User: The target is a DUF4468 domain-containing protein from Bacteroidaceae.

Target sequence: MKMKKLILFISLAFIGAIGAYAQKTTVRMQETQARLLDVTSNAYVKPLTVELQIDKSKGRVKDEWTLTREQAEQEMNGDLINIRSYAIYMSSQKHNADVIVAATFNVKTNEDGNGYKVTVIGYPATFINWKTAEASDYEWIRMEKTLTTADKDKIAAVIK

Starting binder: QEYNYGFTPEEVIQTIQAYLIVNDDANDDDIREFLKSVYEDHPDQLKGNPEEFIDVLMEYLNQ

The two are predicted to dock like this:
Amino acid sequence: MKMKKLILFISLAFIGAIGAYAQKTTVRMQETQARLLDVTSNAYVKPLTVELQIDKSKGRVKDEWTLTREQAEQEMNGDLINIRSYAIYMSSQKHNADVIVAATFNVKTNEDGNGYKVTVIGYPATFINWKTAEASDYEWIRMEKTLTTADKDKIAAVIK
Amino acid sequence: QEYNYGFTPEEVIQTIQAYLIVNDDANDDDIREFLKSVYEDHPDQLKGNPEEFIDVLMEYLNQ
Repeated sequence: MKMKKLILFISLAFIGAIGAYAQKTTVRMQETQARLLDVTSNAYVKPLTVELQIDKSKGRVKDEWTLTREQAEQEMNGDLINIRSYAIYMSSQKHNADVIVAATFNVKTNEDGNGYKVTVIGYPATFINWKTAEASDYEWIRMEKTLTTADKDKIAAVIK
Repeated sequence: QEYNYGFTPEEVIQTIQAYLIVNDDANDDDIREFLKSVYEDHPDQLKGNPEEFIDVLMEYLNQ
């Protein structure tokens, strides 16, 4: 295994993956914005952490959802973040999952110009092992996943 | 209007990470085939051709 693939694999295992089983794989993923602590706060709020259990039997799913212009403009304020969240919600419900992880999207205007077509592709997962964050969890909560600038530039050259 | 939403360098790497978690015995040929499917799923969001996309990411992974 090459060093970069080994580093990626070890990082996920370090975050507390429960060993891989044939049917399901457990992984702990960091959501950086959801885990920021404001040290200037007058109150200390302990975050909850959750583990993501990817349903290996469902694999990588691809769903397409249609939105009317009214839905996109009035309910989602035309904001791509809200459109993404809608697609994740709809696909999670379809696959009886809590979330779609590692999701990627295509958003295109419908051919008649009235509304949008959202494709979401990712892995159905469930939330397990909810707990209050412990001292050992703050290392991975504060851990910033960073690509080097050079690696970002190389990858960005093949993305529009 | 084209949208590059959900396809930053970090999000591409997260997609690969999820694949490797599910397919922990994947070899380089398996990863190349996966990356080809990623390219085919996002034709309006990627530059160049599939080989260029795959080669850039395999170079990163094999460093």

All structures and outcomes here are model predictions, untested by experiment.

What do Y5F and V22H do? Binder Tyr5 rests against target Leu80, Ile81 and Arg84, and binder Val22 against target Ile54, Lys56 and Tyr123.

Advisor: The design ranks lower, so the start remains the running best. Phe5 touches target Leu80 and Val107 but leaves Ile81 and Arg84, while His22 trades target Ile54 for Gly59. Lost packing at either site could be responsible.

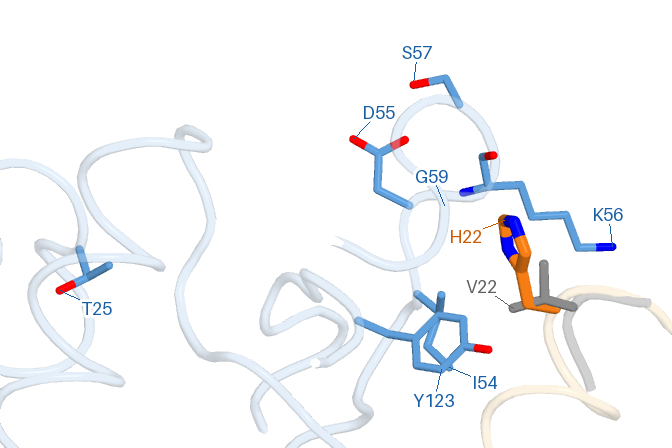
V22H near target Ile54, Lys56 and Tyr123, with the old side chain gray, the new one orange and target residues blue. Only one of the repeated predictions is pictured each time, with dashes for its possible hydrogen bonds; only those that persist from model to model count as bonds in the text.

User: What about Y3K and Q17N? Binder Tyr3 lies against target Leu80 and Val107, while binder Gln17 has no stable contact.

Advisor: The rank is about level, and neither change is kept. Neither new residue holds a contact, suggesting that Tyr3's packing is dispensable.

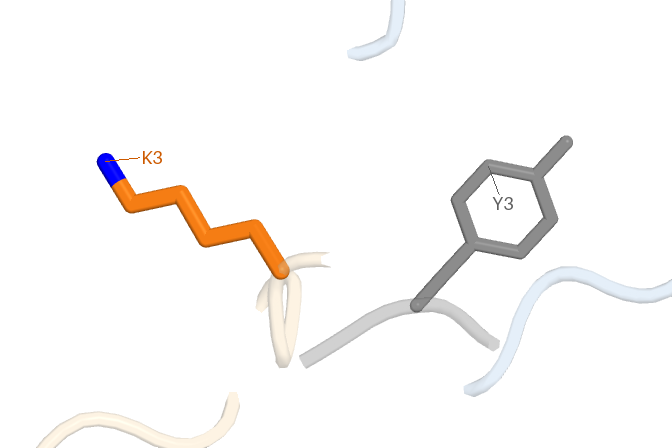
Y3K, with the old binder overlaid on the new pose and no target residue close enough to draw.

User: And D24Y with L61Q? Binder Asp24 has no lasting contact, and binder Leu61 touches target Lys5.

Advisor: This design is far less likely to bind, by the model, and is dropped. It cannot be placed on the target with confidence, so no contacts explain the fall.

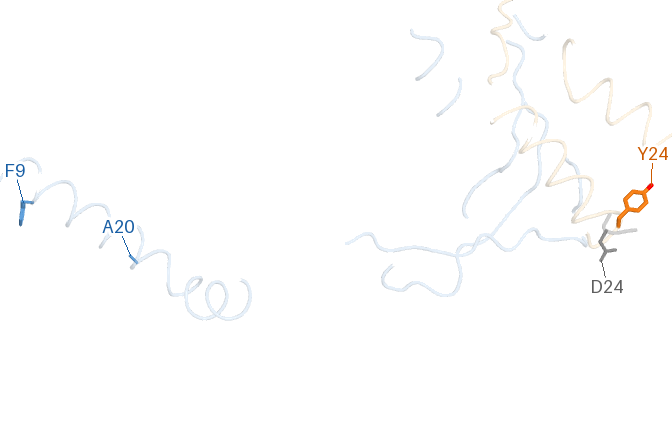
D24Y with target Phe9 and Ala20.

User: How do F34E and L57F fare? Binder Phe34 leans on target Arg60, and binder Leu57 on target Ile155.

Advisor: Predicted affinity is essentially unchanged, and the start stays. Glu34 forms a salt bridge with target Arg60, and the larger Phe57 reaches both target Ile155 and Ile159. Contacts come and go elsewhere, so gains and losses may cancel.

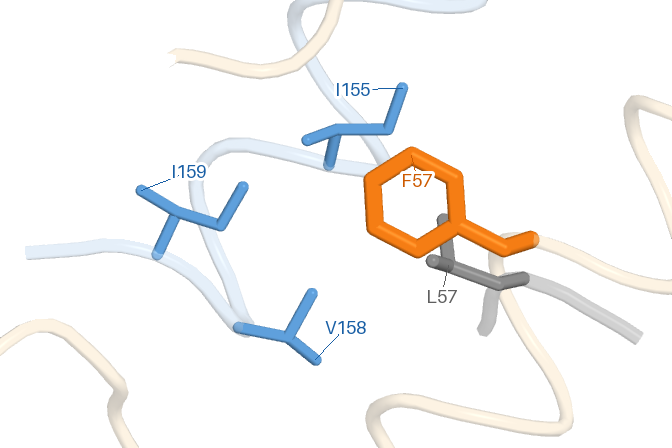
L57F beside target Ile155, Val158 and Ile159.

User: What of Y60H and L61E? Binder Tyr60 packs against target Leu147 and Asp151, and binder Leu61 against target Lys5.

Advisor: The pair is inferior by the score and is discarded. His60 keeps both partners and hydrogen-bonds to target Asp151, while Glu61 touches target Leu6. However, the binder shifts, losing its Glu11 salt bridge to target Arg84 and its Ile13 packing on target Leu147 and Ile155, which may outweigh the new bond.

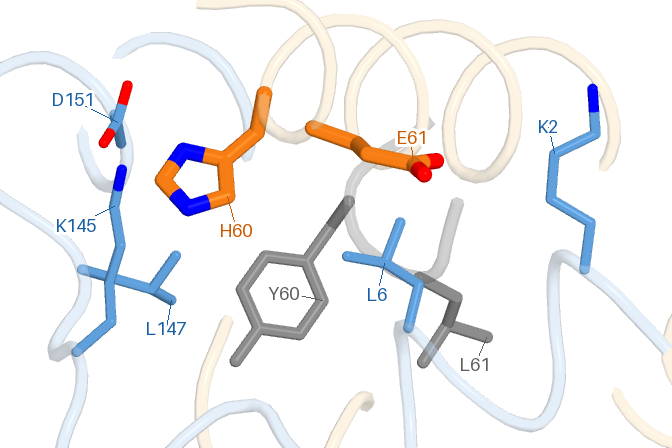
Y60H and L61E near target Leu6, Leu147 and Asp151, with the old binder overlaid on the new pose.

User: And E10N with N62L? Binder Glu10 forms a salt bridge with target Lys152, and binder Asn62 grazes target Lys5.

Advisor: The design ranks about the same and is not adopted. Asn10 only brushes target Leu147, and Leu62 has no regular partner. The lost salt bridge apparently contributes little.

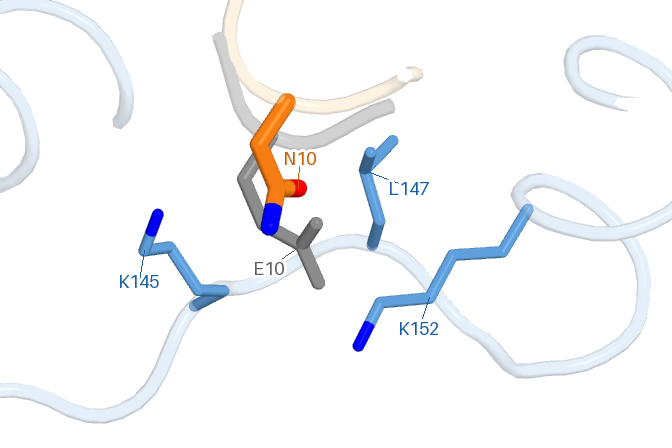
E10N near target Leu147 and Lys152.

User: What happens with V22E and Q45E? Binder Val22 meets target Ile54, Lys56 and Tyr123. Binder Gln45 touches target Asn106 and hydrogen-bonds to the backbones of target Phe105 and Lys160.

Advisor: Predicted affinity is lower, so both are dropped. Glu22 keeps the same neighbors but brings charge to a partly hydrophobic patch. Glu45 retains only target Asn106, losing both hydrogen bonds. Unlike glutamine, its charged side chain cannot donate one. Either change could account for the decline.

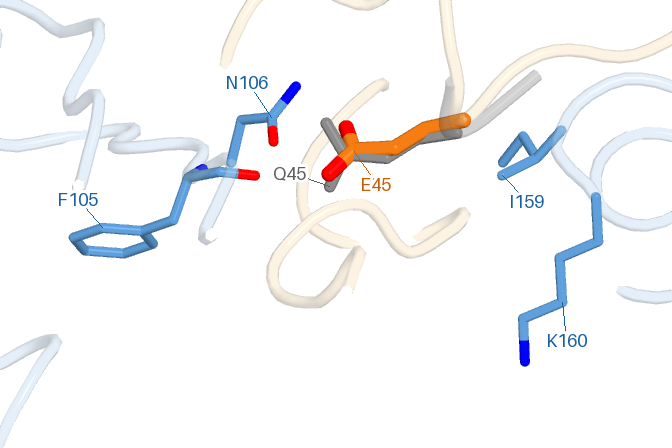
Q45E beside target Phe105, Asn106 and Lys160.

User: How about V12F and E52K? Binder Val12 skims target Ile159, and binder Glu52 rests on target Val158.

Advisor: This ranks lower, leaving the start in place. Phe12 settles against target Ile159 as binder Pro9 loses it, perhaps through crowding. Lys52 still touches target Val158, though its reversed charge may suit this lysine-rich stretch poorly.

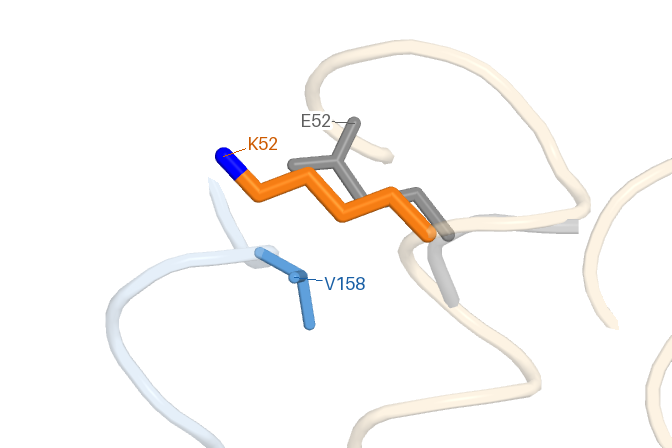
E52K beside target Val158.

User: And Y3W with D24H? Binder Tyr3 contacts target Leu80 and Val107, and binder Asp24 has no fixed partner.

Advisor: The score is comparable, and neither is carried forward. Trp3 makes a backbone hydrogen bond with target Val107 and packs against it and Tyr116, while His24 grazes target Lys5. The binder shifts, gaining contact with target Ala102 but losing packing on target Tyr123, seemingly an even trade.

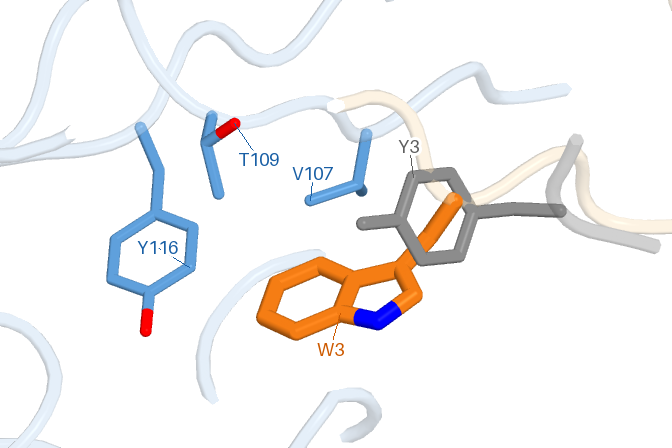
Y3W among target Val107, Thr109 and Tyr116, with the old binder overlaid on the new pose.

User: What do D41E and Y60W do? Binder Asp41 touches target Ile121 and forms salt bridges with target Arg60 and Lys62. Binder Tyr60 lies against target Leu147 and Asp151.

Advisor: The design is superior by the score and becomes the running best. Glu41 keeps target Arg60 and Ile121 but gives up Lys62. Trp60 retains tyrosine's partners, adds target Lys4, Leu8 and Ile155, and hydrogen-bonds to Asp151. Its broad ring, with an NH donor, plausibly suits this mixed surface, though the two changes cannot be separated.

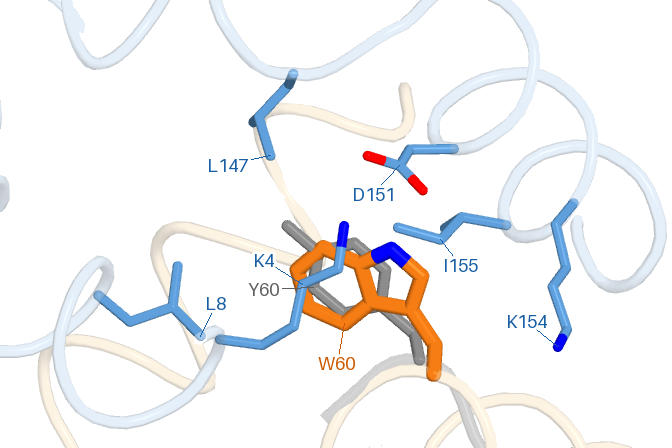
Y60W among target Lys4, Leu8, Leu147, Asp151 and Ile155.

User: What about adding S37E and L46M? Binder Ser37 just reaches target Arg60, and binder Leu46 sits on target Ile159.

Advisor: Predicted affinity is higher, and both join the running best. Glu37 places a second acid on target Arg60, forming a salt bridge. Met46 only brushes target Val158, Ile159 and Lys160, but binder Lys47 gains a hydrogen bond to the backbone of target Ala156. Charge pairing or an adjusted loop could explain the gain.

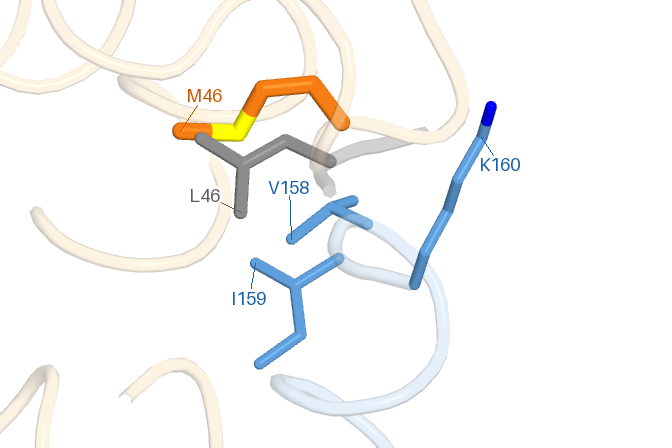
L46M beside target Val158, Ile159 and Lys160.

User: And E10F with Q45M? Binder Glu10 packs and pairs with target Lys152, while binder Gln45 bonds to the backbones of target Phe105 and Lys160.

Advisor: The design ranks much lower and is set aside. Phe10 merely grazes target Glu144, Met45 holds no contact, and the binder shifts, breaking its Glu37 salt bridge. Since E10N was tolerated, suspicion falls on losing Gln45's bonds, although a bulky Phe10 could also be disruptive.

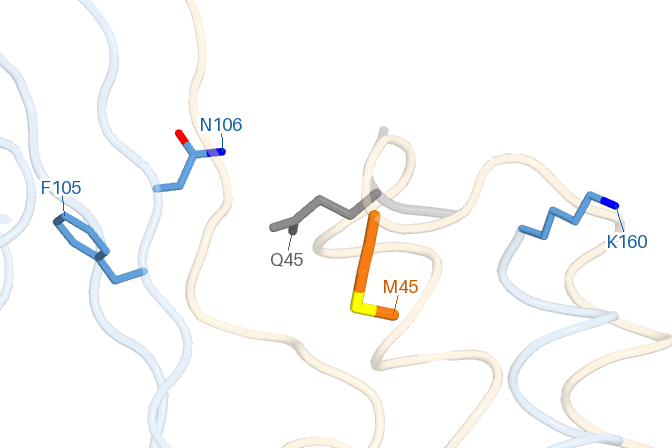
Q45M near target Phe105, Asn106 and Lys160.

User: How do Y3V and F53M compare? Binder Tyr3 touches target Leu80 and Val107, and binder Phe53 touches target Ile159.

Advisor: They leave the design less likely to bind, by the model, and are not kept. Val3 retains target Leu80 and makes a backbone hydrogen bond with target Val107. Met53 reaches target Val158 and Ile159, but binder Lys47 loses its bond to target Ala156. Flexible methionine may support that loop less well than an aromatic ring, though the contacts leave the cause unclear.

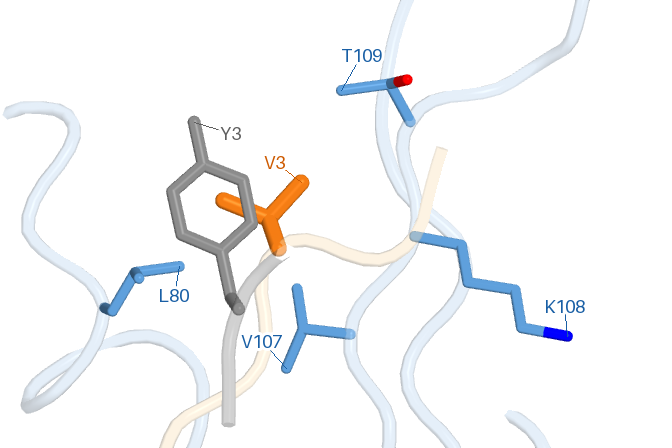
Y3V beside target Leu80 and Val107.

User: What of Y19I and V22Q? Binder Tyr19 lightly touches target Tyr123, and binder Val22 packs against target Ile54, Lys56 and Tyr123.

Advisor: Predicted affinity is far lower, so the running best stands. Ile19 meets target Ala102, and Gln22 keeps only target Ile54. As the binder shifts, its residues 18, 19 and 22 all leave target Tyr123, which may be the main cost.

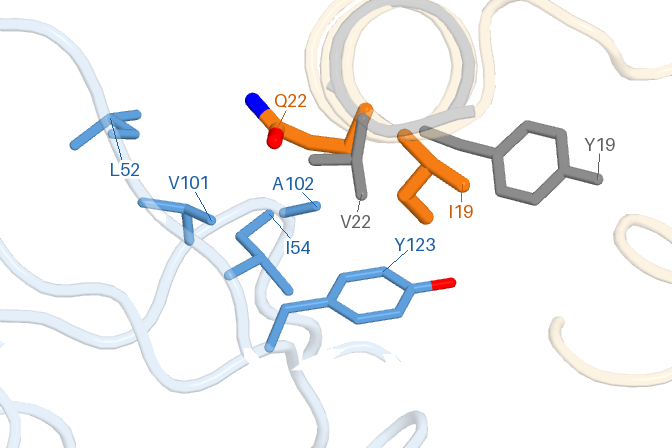
Y19I and V22Q near target Ile54, Ala102 and Tyr123, with the old binder overlaid on the new pose.

User: And F7L with Q14N? Binder Phe7 rests on target Thr104 and Ile159, and binder Gln14 on target Ala102.

Advisor: This design ranks higher and takes over as the running best. Both smaller residues keep their partners, and binder Thr15 gains a hydrogen bond to the backbone of target Ala102. Less bulk may let the first helix sit closer.

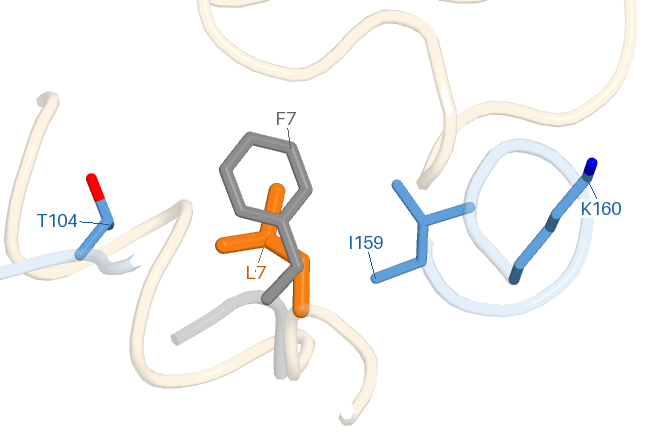
F7L beside target Thr104 and Ile159.

User: What about T15S and G48A? Binder Thr15 bonds to the backbone of target Ala102, and binder Gly48 has no consistent contact.

Advisor: Predicted affinity hardly moves, and neither is kept. Ser15 loses that bond and only skims the target, while Ala48 packs against target Val158 and makes a backbone hydrogen bond with it. One bond may offset the other.

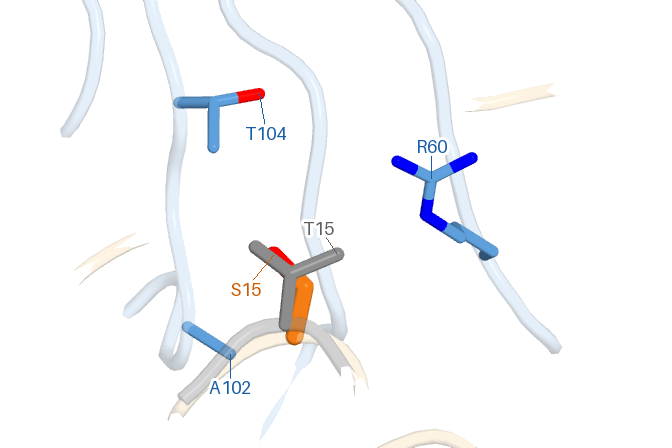
T15S near target Arg60, Ala102 and Thr104.

User: Which design is best overall, and what does this target want?

Advisor: The best carries F7L, Q14N, S37E, D41E, L46M and Y60W. It ranks far higher than the start and has a confidently predicted interface.

Final binder: QEYNYGLTPEEVINTIQAYLIVNDDANDDDIREFLKEVYEEHPDQMKGNPEEFIDVLMEWLNQ

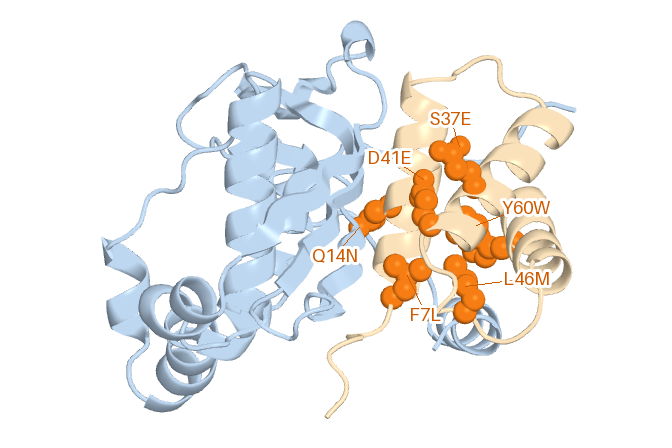
The final complex, with the target pale blue, the binder pale orange and side chains that differ from the start as orange spheres.

Because changes come in pairs, preferences at single positions are inferences. The predictions favor nonpolar binder residues, Leu7, Pro9, Ile13, Phe53, Val56 and Leu57, across target Ile155, Val158 and Ile159, with a large aromatic at binder position 60 against target Leu147 and Asp151. They also favor glutamates at binder positions 37 and 41 facing target Arg60, compact hydrophobic Val22 against target Ile54 and Tyr123, and backbone hydrogen bonds from binder Gln45 and Lys47 to the end of the target chain.

Binder position 3 and the Glu10 salt bridge look more negotiable. The changes to avoid are polar replacements for binder Val22 or Leu61 and substitutions of binder Gln45, since every design containing one ranks lower.